# A minibinder at the helix and loop surface of a Mycobacteroides SRPBCC protein

The target was an SRPBCC family protein from Mycobacteroides, and the binder was a 64-residue minibinder. All structures and outcomes described here were computed, and none was checked by experiment.

Target sequence: MARIVWEFRQPREKVWMAIMNAELWPVGFVDFSPTAGAKFRSKLIPTAGTNYTGTLLCEVLEAVDFQSLSVRIYAQRRGAPPTLWEIRSELTDKDTGGTSAVMNVYGTNADEPEERILLNILGAVTRWIYGRAEKDLGSADSESAAQ

Starting binder sequence: HKRKVWVAQAEPGLTPVEIAKDRLMVKLAVEAVLKDQGYSLSDIKTMDIKYHGGEFFVDVLLYR

Computed backbone of the complex, before any changes:
């Protein structure tokens, strides 16, 4: 699972604002900013059944407001080499007026069991973020139409 | 039916809001482990997650 696609009915700027609201993410981060060069880290992620330490060290490699974000992730393990990934999240306009959100993960190794588990966690978190954003944006649209 | 249990460490001093957020992460992490072991979400009969003494205790009952 190295690629996730989610379709939104809302324009790209609204989708960006909804998914980049780190306060709502299931994982807590310290010093997150969608700005190239920003370094941030996760709070302790309660991981079960792996040798990961539970803290992700992250760096924003590229950021284009309302369009794309690339992040380098370092996940250290006890007694094994760290996992080093690049995550690229992109929003594109659909011909129909909505937004397509795509996340790709690079540097993955499918032969490594703990990396597969971490990738499954990343996928679940990403789908949770997109699903929450879709619900929130749908509610906002309904409220605006009623006014 | 199969039963699996896990213990996950939590940061000390969590507020109730933070405990709820971490409970979600524990659920997602255990589901990720189960997926790698060849289970689907439909194989999970129950998942009980308790917070006690700075730790999360997870008890999963599987149909297989």
């Amino acid at each position: 699972m190295a690629r996730i696609v989610w379709e939104f009915r809302q324009p790209r700027e609204k989708v960006w604002m909804a998914i980049m609201n780190a306060e709502l993410w299931p994982v807590g981060f310290v010093d997150f900013s969608p700005t190239a060069g920003a370094k941030f880290r996760s709070k302790l992620i309660p991981t079960a059944g792996t040798n990961y330490t539970g803290t992700l060290l992250c760096e924003v490699l590229e950021a284009v407001d309302f369009q794309s974000l690339s992040v380098r992730i370092y996940a250290q393990r006890r007694g094994a080499p760290p996992t080093l990934w690049e995550i690229r999240s992109e929003l594109t306009d659909k011909d129909t007026g909505g937004t397509s959100a795509v996340m790709n993960v690079y540097g993955t190794n499918a032969d490594e069991p703990e990396e597969r588990i971490l990738l499954n966690i990343l996928g679940a978190v990403t789908r949770w973020i997109y699903g929450r954003a879709e619900k929130d944006l749908g509610s906002a649209d309904s409220e605006s139409a009623a006014q | 039916h199969k039963r699996k249990v896990w213990v996950a460490q939590a940061e000390p001093g969590l507020t109730p809001v933070e405990i709820a957020k971490d409970r979600l992460m524990v659920k997602l992490a255990v589901e990720a482990v189960l997926k790698d072991q060849g289970y689907s979400l439909s194989d999970i009969k129950t998942m009980d997650i308790k917070y006690h003494g700075g730790e999360f205790f997870v008890d999963v009952l599987l149909y297989r």

The binder's first helix lay across target loops and a target helix. In its middle, binder L24, M25, V26, L28 and A29 met a nonpolar surface formed by target P26, V27, P46, I121, A124, V125 and W128. Farther along, binder A32, V33 and K35 rested around target I117 and N120.

Polar contacts flanked this patch. Binder E18 and D36 formed salt bridges with target K43 and R116, respectively, and binder K21 hydrogen-bonded to the target backbone. Outside the helix, binder W6, A8 and E11 lined the target loop from L44 to A48.

## Trial 1: Q9L

The mutation Q9L, in the binder's first strand, left predicted binding essentially unchanged. Glutamine had only grazed target L44 and P46, and leucine did no more, so its hydrophobic surface apparently went unused. The salt bridge from binder E18 to target K43 disappeared without evident cost. The starting design remained the running best.

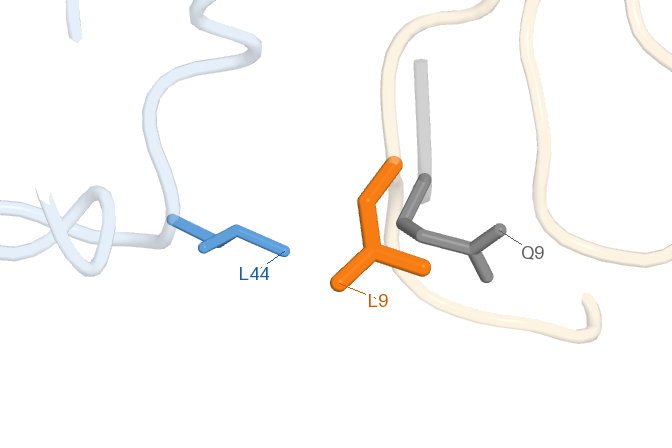
Q9L near target L44, with the old side chain in gray, the new one in orange and target residues in blue. Dashes in these pictures mark polar contacts in a single prediction; only those that persist from model to model count as bonds in the text.

## Trial 2: E18S

With E18S in the binder helix, predicted binding was reduced. The short, neutral serine could not replace the salt bridge to target K43 and found no lasting partner. Binder A8 also left target P46, and binder K35 came close to the like charge of target R127, either of which may have added to the cost.

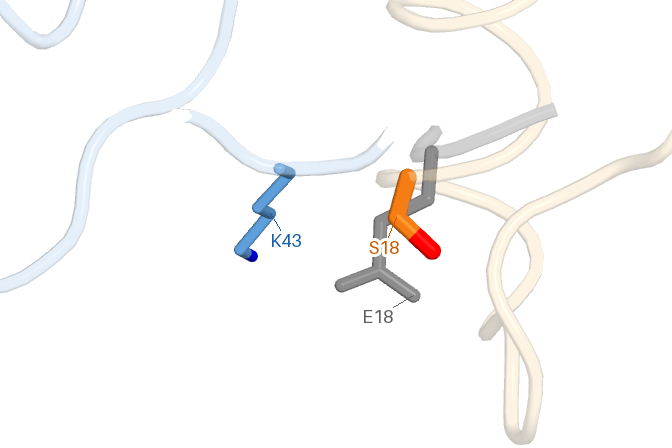
E18S shown with target K43.

## Trial 3: M25K

M25K was predicted to diminish binding greatly. Methionine had reached from the middle of the binder helix to target P26, V27, P46 and V125. The lysine variant could not be placed reliably on the target, so its contacts were unknown. A likely cause was the cost of burying a charge among nonpolar side chains.

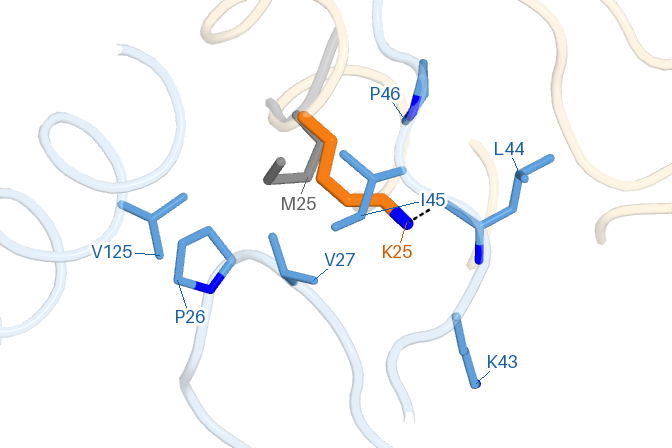
M25K among target residues including P26, V27, P46 and V125.

## Trial 4: E11R

The charge reversal E11R, in a binder loop, reduced predicted binding. Glutamate had leaned against target L44, whereas arginine held no steady contact, and the bridge from binder E18 to target K43 was lost as well. A positive charge may have been poorly suited to the neighborhood of that lysine.

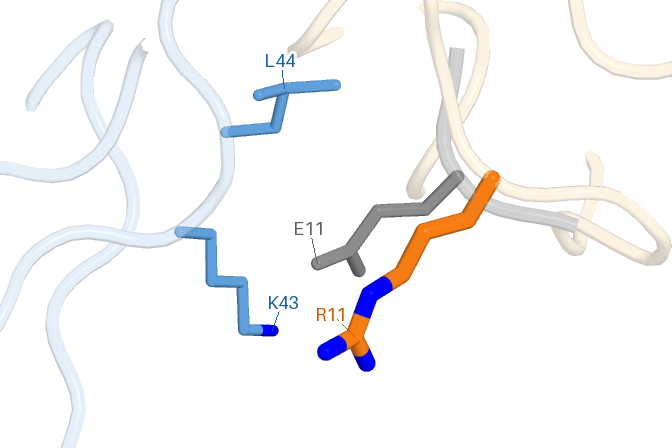
E11R beside target K43 and L44.

## Trial 5: E18M

Placing methionine in the binder helix through E18M reduced predicted binding. Like serine, it gave up the salt bridge to target K43 and gained nothing in return. The failure of both a short and a long neutral side chain suggested that the negative charge mattered, although Q9L had shown that the bridge itself could lapse without penalty.

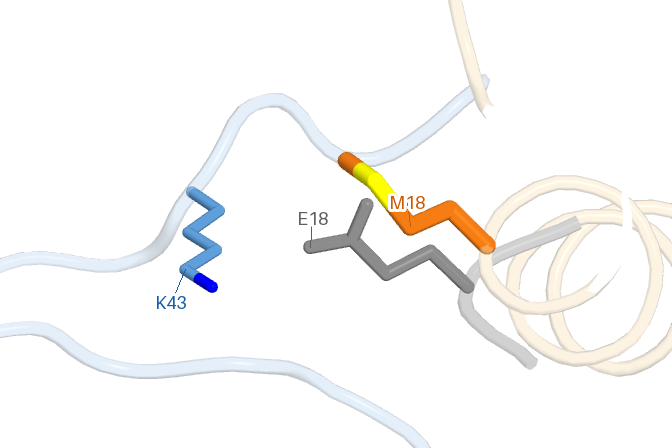
E18M shown with target K43.

## Trial 6: D22N

D22N, in the binder helix, was predicted to boost binding. Aspartate had only brushed target P46; asparagine settled against it, and binder F56 in the third strand joined in. An amide is easier to strip of water than a carboxylate, which may have helped beside the proline ring in this particular design. The mutation was carried forward in the new running best.

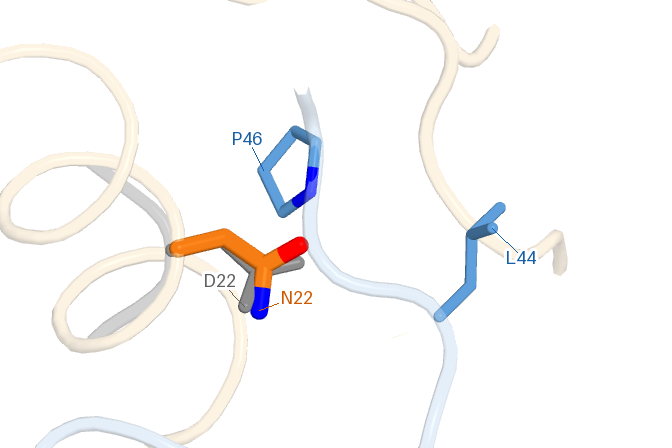
D22N near target L44 and P46.

## Trial 7: V33T

Predicted binding was sharply reduced by V33T, farther along the binder helix. Valine had made a hydrophobic contact with target I117, while threonine instead hydrogen-bonded to the backbone of target A48. Binder K35 lost target N120, and binder Q9 gained target L44. Since valine and threonine are similar in shape, the likely problem was polarity, with the new bond failing to repay the lost nonpolar contact.

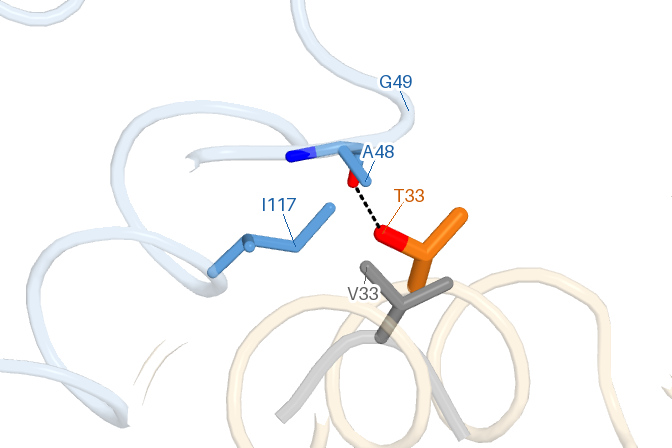
V33T with target A48, G49 and I117.

## Trial 8: N22I

Introducing N22I greatly reduced predicted binding. Isoleucine did not keep asparagine's contact with target P46, and binder A8, E11 and E18 lost their respective target partners P46, L44 and K43. The branched side chain seemed to unsettle the fit along this whole loop, despite being more hydrophobic.

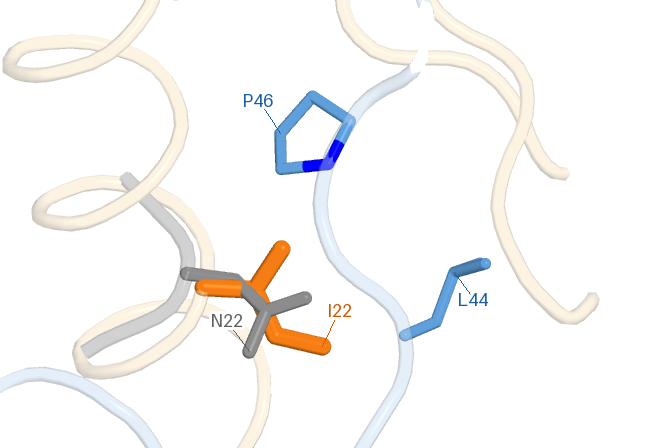
N22I near target L44 and P46.

## Trial 9: K21R

K21R, which preserved a positive charge in the binder helix, was predicted to diminish binding. Lysine had hydrogen-bonded to the backbone of target E23 and W25. Arginine kept the bond to E23 and lay against target P26, but lost the bond to W25. The compact ammonium group probably matched this backbone geometry better than the broad, flat guanidinium.

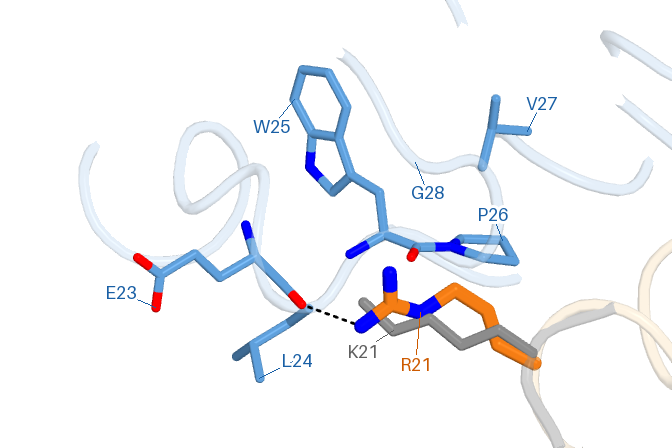
K21R beside the target segment containing E23, W25 and P26.

## Trial 10: A29S

With A29S in the binder helix, predicted binding was improved. Serine retained alanine's contact with target I121 and also reached target T47. It made no hydrogen bond to the target in this model, so the gain plausibly came from filling space between the target's helix and loop. The running best became D22N/A29S.

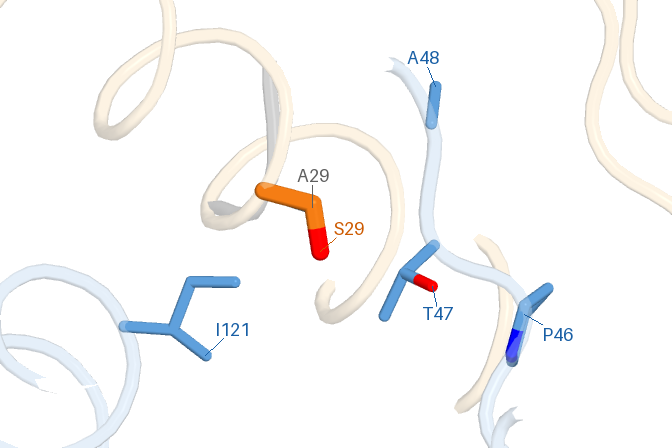
A29S with target P46, T47, A48 and I121.

## Trial 11: L28F

At the neighboring helix position, L28F improved predicted binding. Phenylalanine kept leucine's contacts with target A124 and V125 and extended to target W128, an aromatic partner that probably suited its ring.

The surroundings adjusted too. Binder S29 gained a hydrogen bond to the backbone of target A48, binder A32 and V33 reached target I117 and G49, respectively, and binder L24 left target P26. D22N/L28F/A29S became the running best.

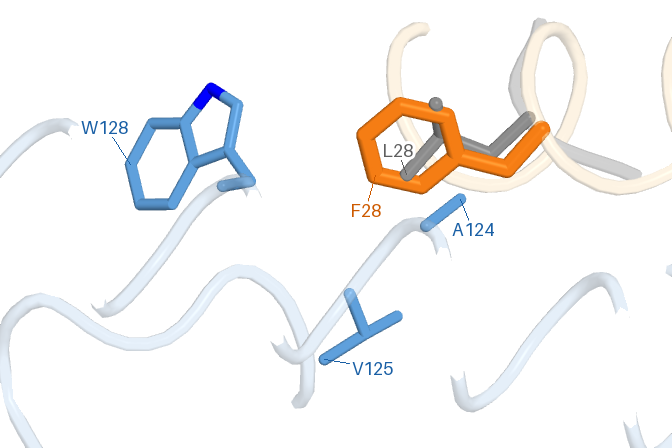
L28F with target A124, V125 and W128.

## Trial 12: W6F

Predicted binding was about the same after W6F in the binder's first strand. Phenylalanine rested on target A48 as tryptophan had, suggesting that the smaller ring supplied all the surface this contact used. The running best kept tryptophan.

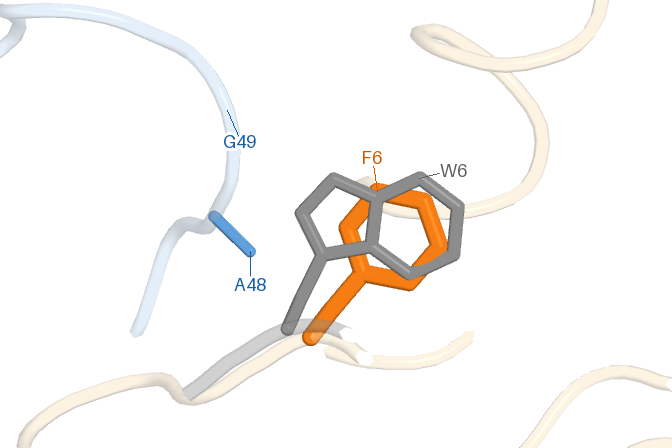
W6F near target A48 and G49.

## Trial 13: A10F

The binder loop mutation A10F was predicted to diminish binding. Alanine had scarcely reached target L44, whereas phenylalanine spread over L44, I45 and P46, and binder L24 and M25 gained target P26 and P46, respectively. However, binder A8 lost P46, binder E11 lost a hydrogen bond to the L44 backbone, and binder E18 lost its salt bridge. The ring apparently displaced interactions worth more than those it added.

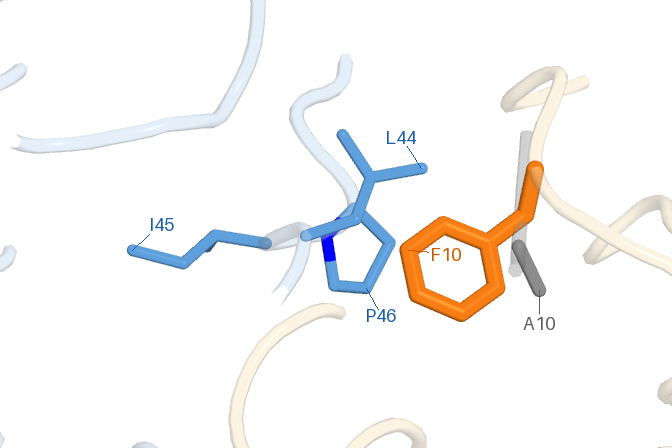
A10F beside target L44, I45 and P46.

## Trial 14: F28D

F28D brought a large reduction in predicted binding. Aspartate still touched target A124 but no longer reached V125 or W128. Binder K21, L24 and M25 also lost contacts with target E23, W128 and P26, respectively. A backbone hydrogen bond from binder D28 to target N120 and a contact between binder S29 and target I121 did not compensate. The short, charged side chain probably left the nonpolar patch poorly covered.

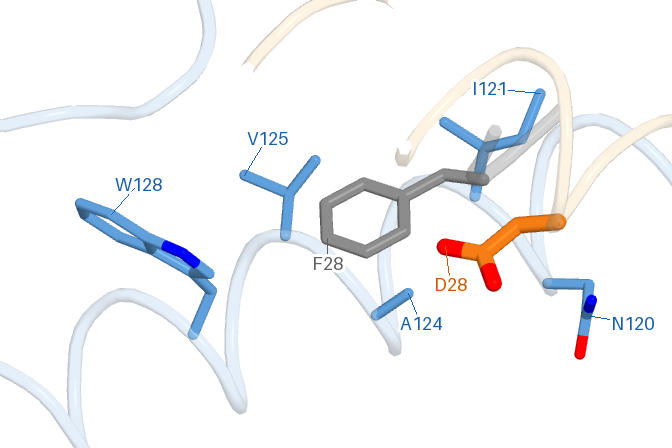
F28D with target N120, I121, A124, V125 and W128.

## Trial 15: D36E

Lengthening an acidic side chain on the binder helix with D36E left predicted binding effectively unchanged. Glutamate preserved the salt bridge with target R116 and the contact with I117. It also reached target P113, while binder A32 lost target N120. Either acid appeared adequate, and aspartate stayed.

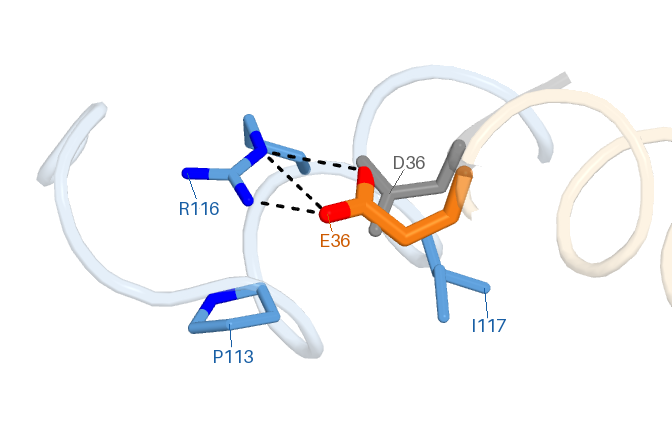
D36E near target P113, R116 and I117.

## Trial 16: N22D

The reversion N22D made no clear difference to predicted binding. Aspartate now lay against target P46 just as asparagine did. Binder L24 gained target P26 as binder K21 lost it, and binder E11 and E18 lost their hydrogen bond and salt bridge, respectively. The earlier advantage of asparagine thus seemed to depend on context, fading once binder F28 and S29 were present. The running best retained N22.

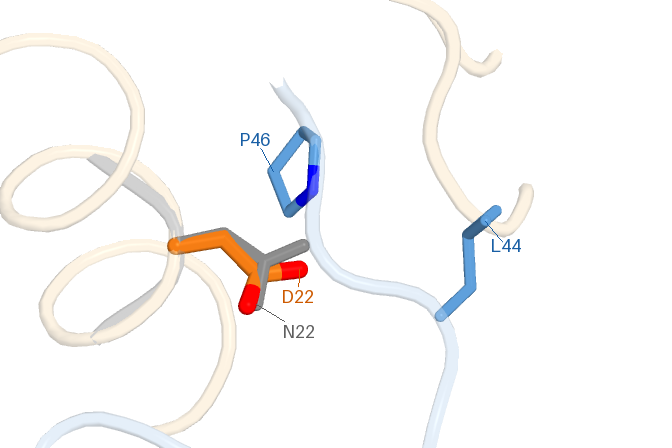
N22D near target L44 and P46.

## Trial 17: S29I

With S29I, predicted binding was essentially unchanged. Isoleucine kept the contact with target T47 and exchanged serine's hydrogen bond to the A48 backbone for a nonpolar contact with target I121. Binder A8 and L24 gained target T47 and P26, respectively, while binder A32 and V33 lost target I117. These changes seemed to balance, and serine stayed.

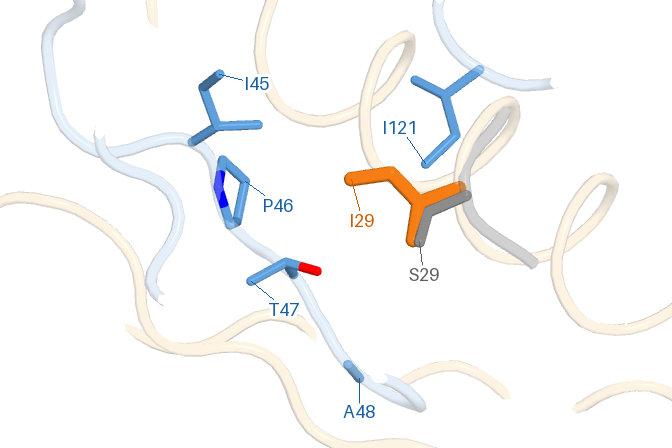
S29I among target residues including T47, A48 and I121.

## Trial 18: S29L

S29L left predicted binding about level with the running best. Leucine touched target T47, A48 and I121 without serine's hydrogen bond; binder L24 gained target P26, and binder V33 lost target G49. The hydrogen bond therefore appeared replaceable by nonpolar contact. The mutation was not carried forward.

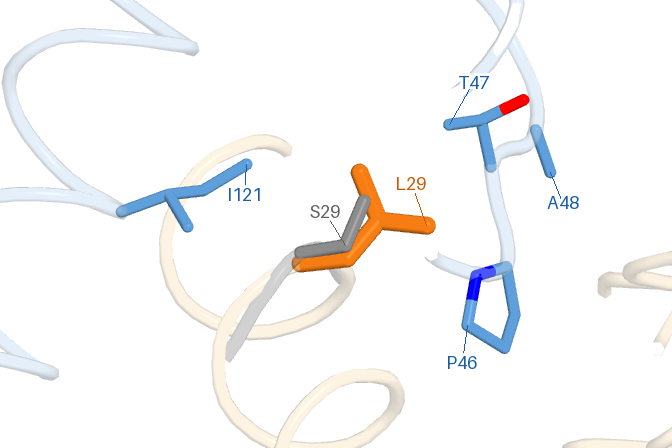
S29L with target P46, T47, A48 and I121.

## The final design: D22N/L28F/A29S

The best design overall carried D22N/L28F/A29S. Its predicted binding was greatly improved over the start, and its interface was modelled with confidence.

Final binder sequence: HKRKVWVAQAEPGLTPVEIAKNRLMVKFSVEAVLKDQGYSLSDIKTMDIKYHGGEFFVDVLLYR

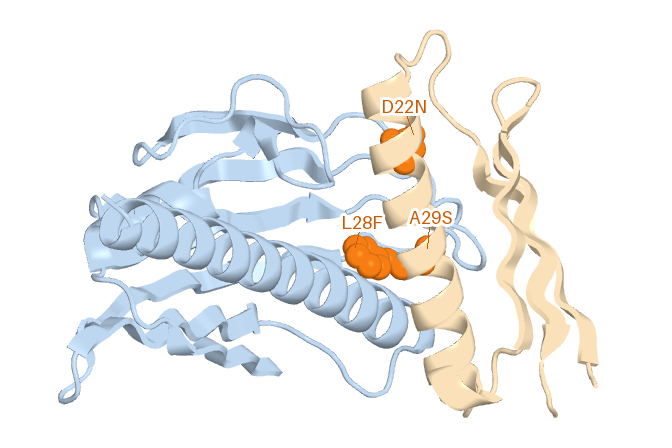
The final complex, with the target in pale blue, the binder in pale orange and the side chains of D22N/L28F/A29S as orange spheres.

## What the target wanted from a binder

The predictions favored a binder helix with a nonpolar center: methionine at 25 against target P26, V27 and V125, phenylalanine at 28 reaching target W128, and valine at 33 beside target I117. Binder position 29 did well with a side chain that reached target T47, whether serine, isoleucine or leucine. Position 22 suited a small polar residue against target P46, with aspartate matching asparagine in the final background.

At the margins, the models preferred lysine at binder position 21 for the target backbone at E23 and W25, and glutamates at 11 and 18 near target L44 and K43. Either acid served at binder position 36 opposite target R116, as did either aromatic residue tried at position 6.

The predictions argued most strongly against lysine at 25, aspartate at 28, threonine at 33 and isoleucine at 22, and also against a bulky ring at 10. In general, they favored extending nonpolar coverage from the helix, keeping charge out of the central patch and avoiding extra bulk that disturbed the fit along the target's K43 to P46 loop segment.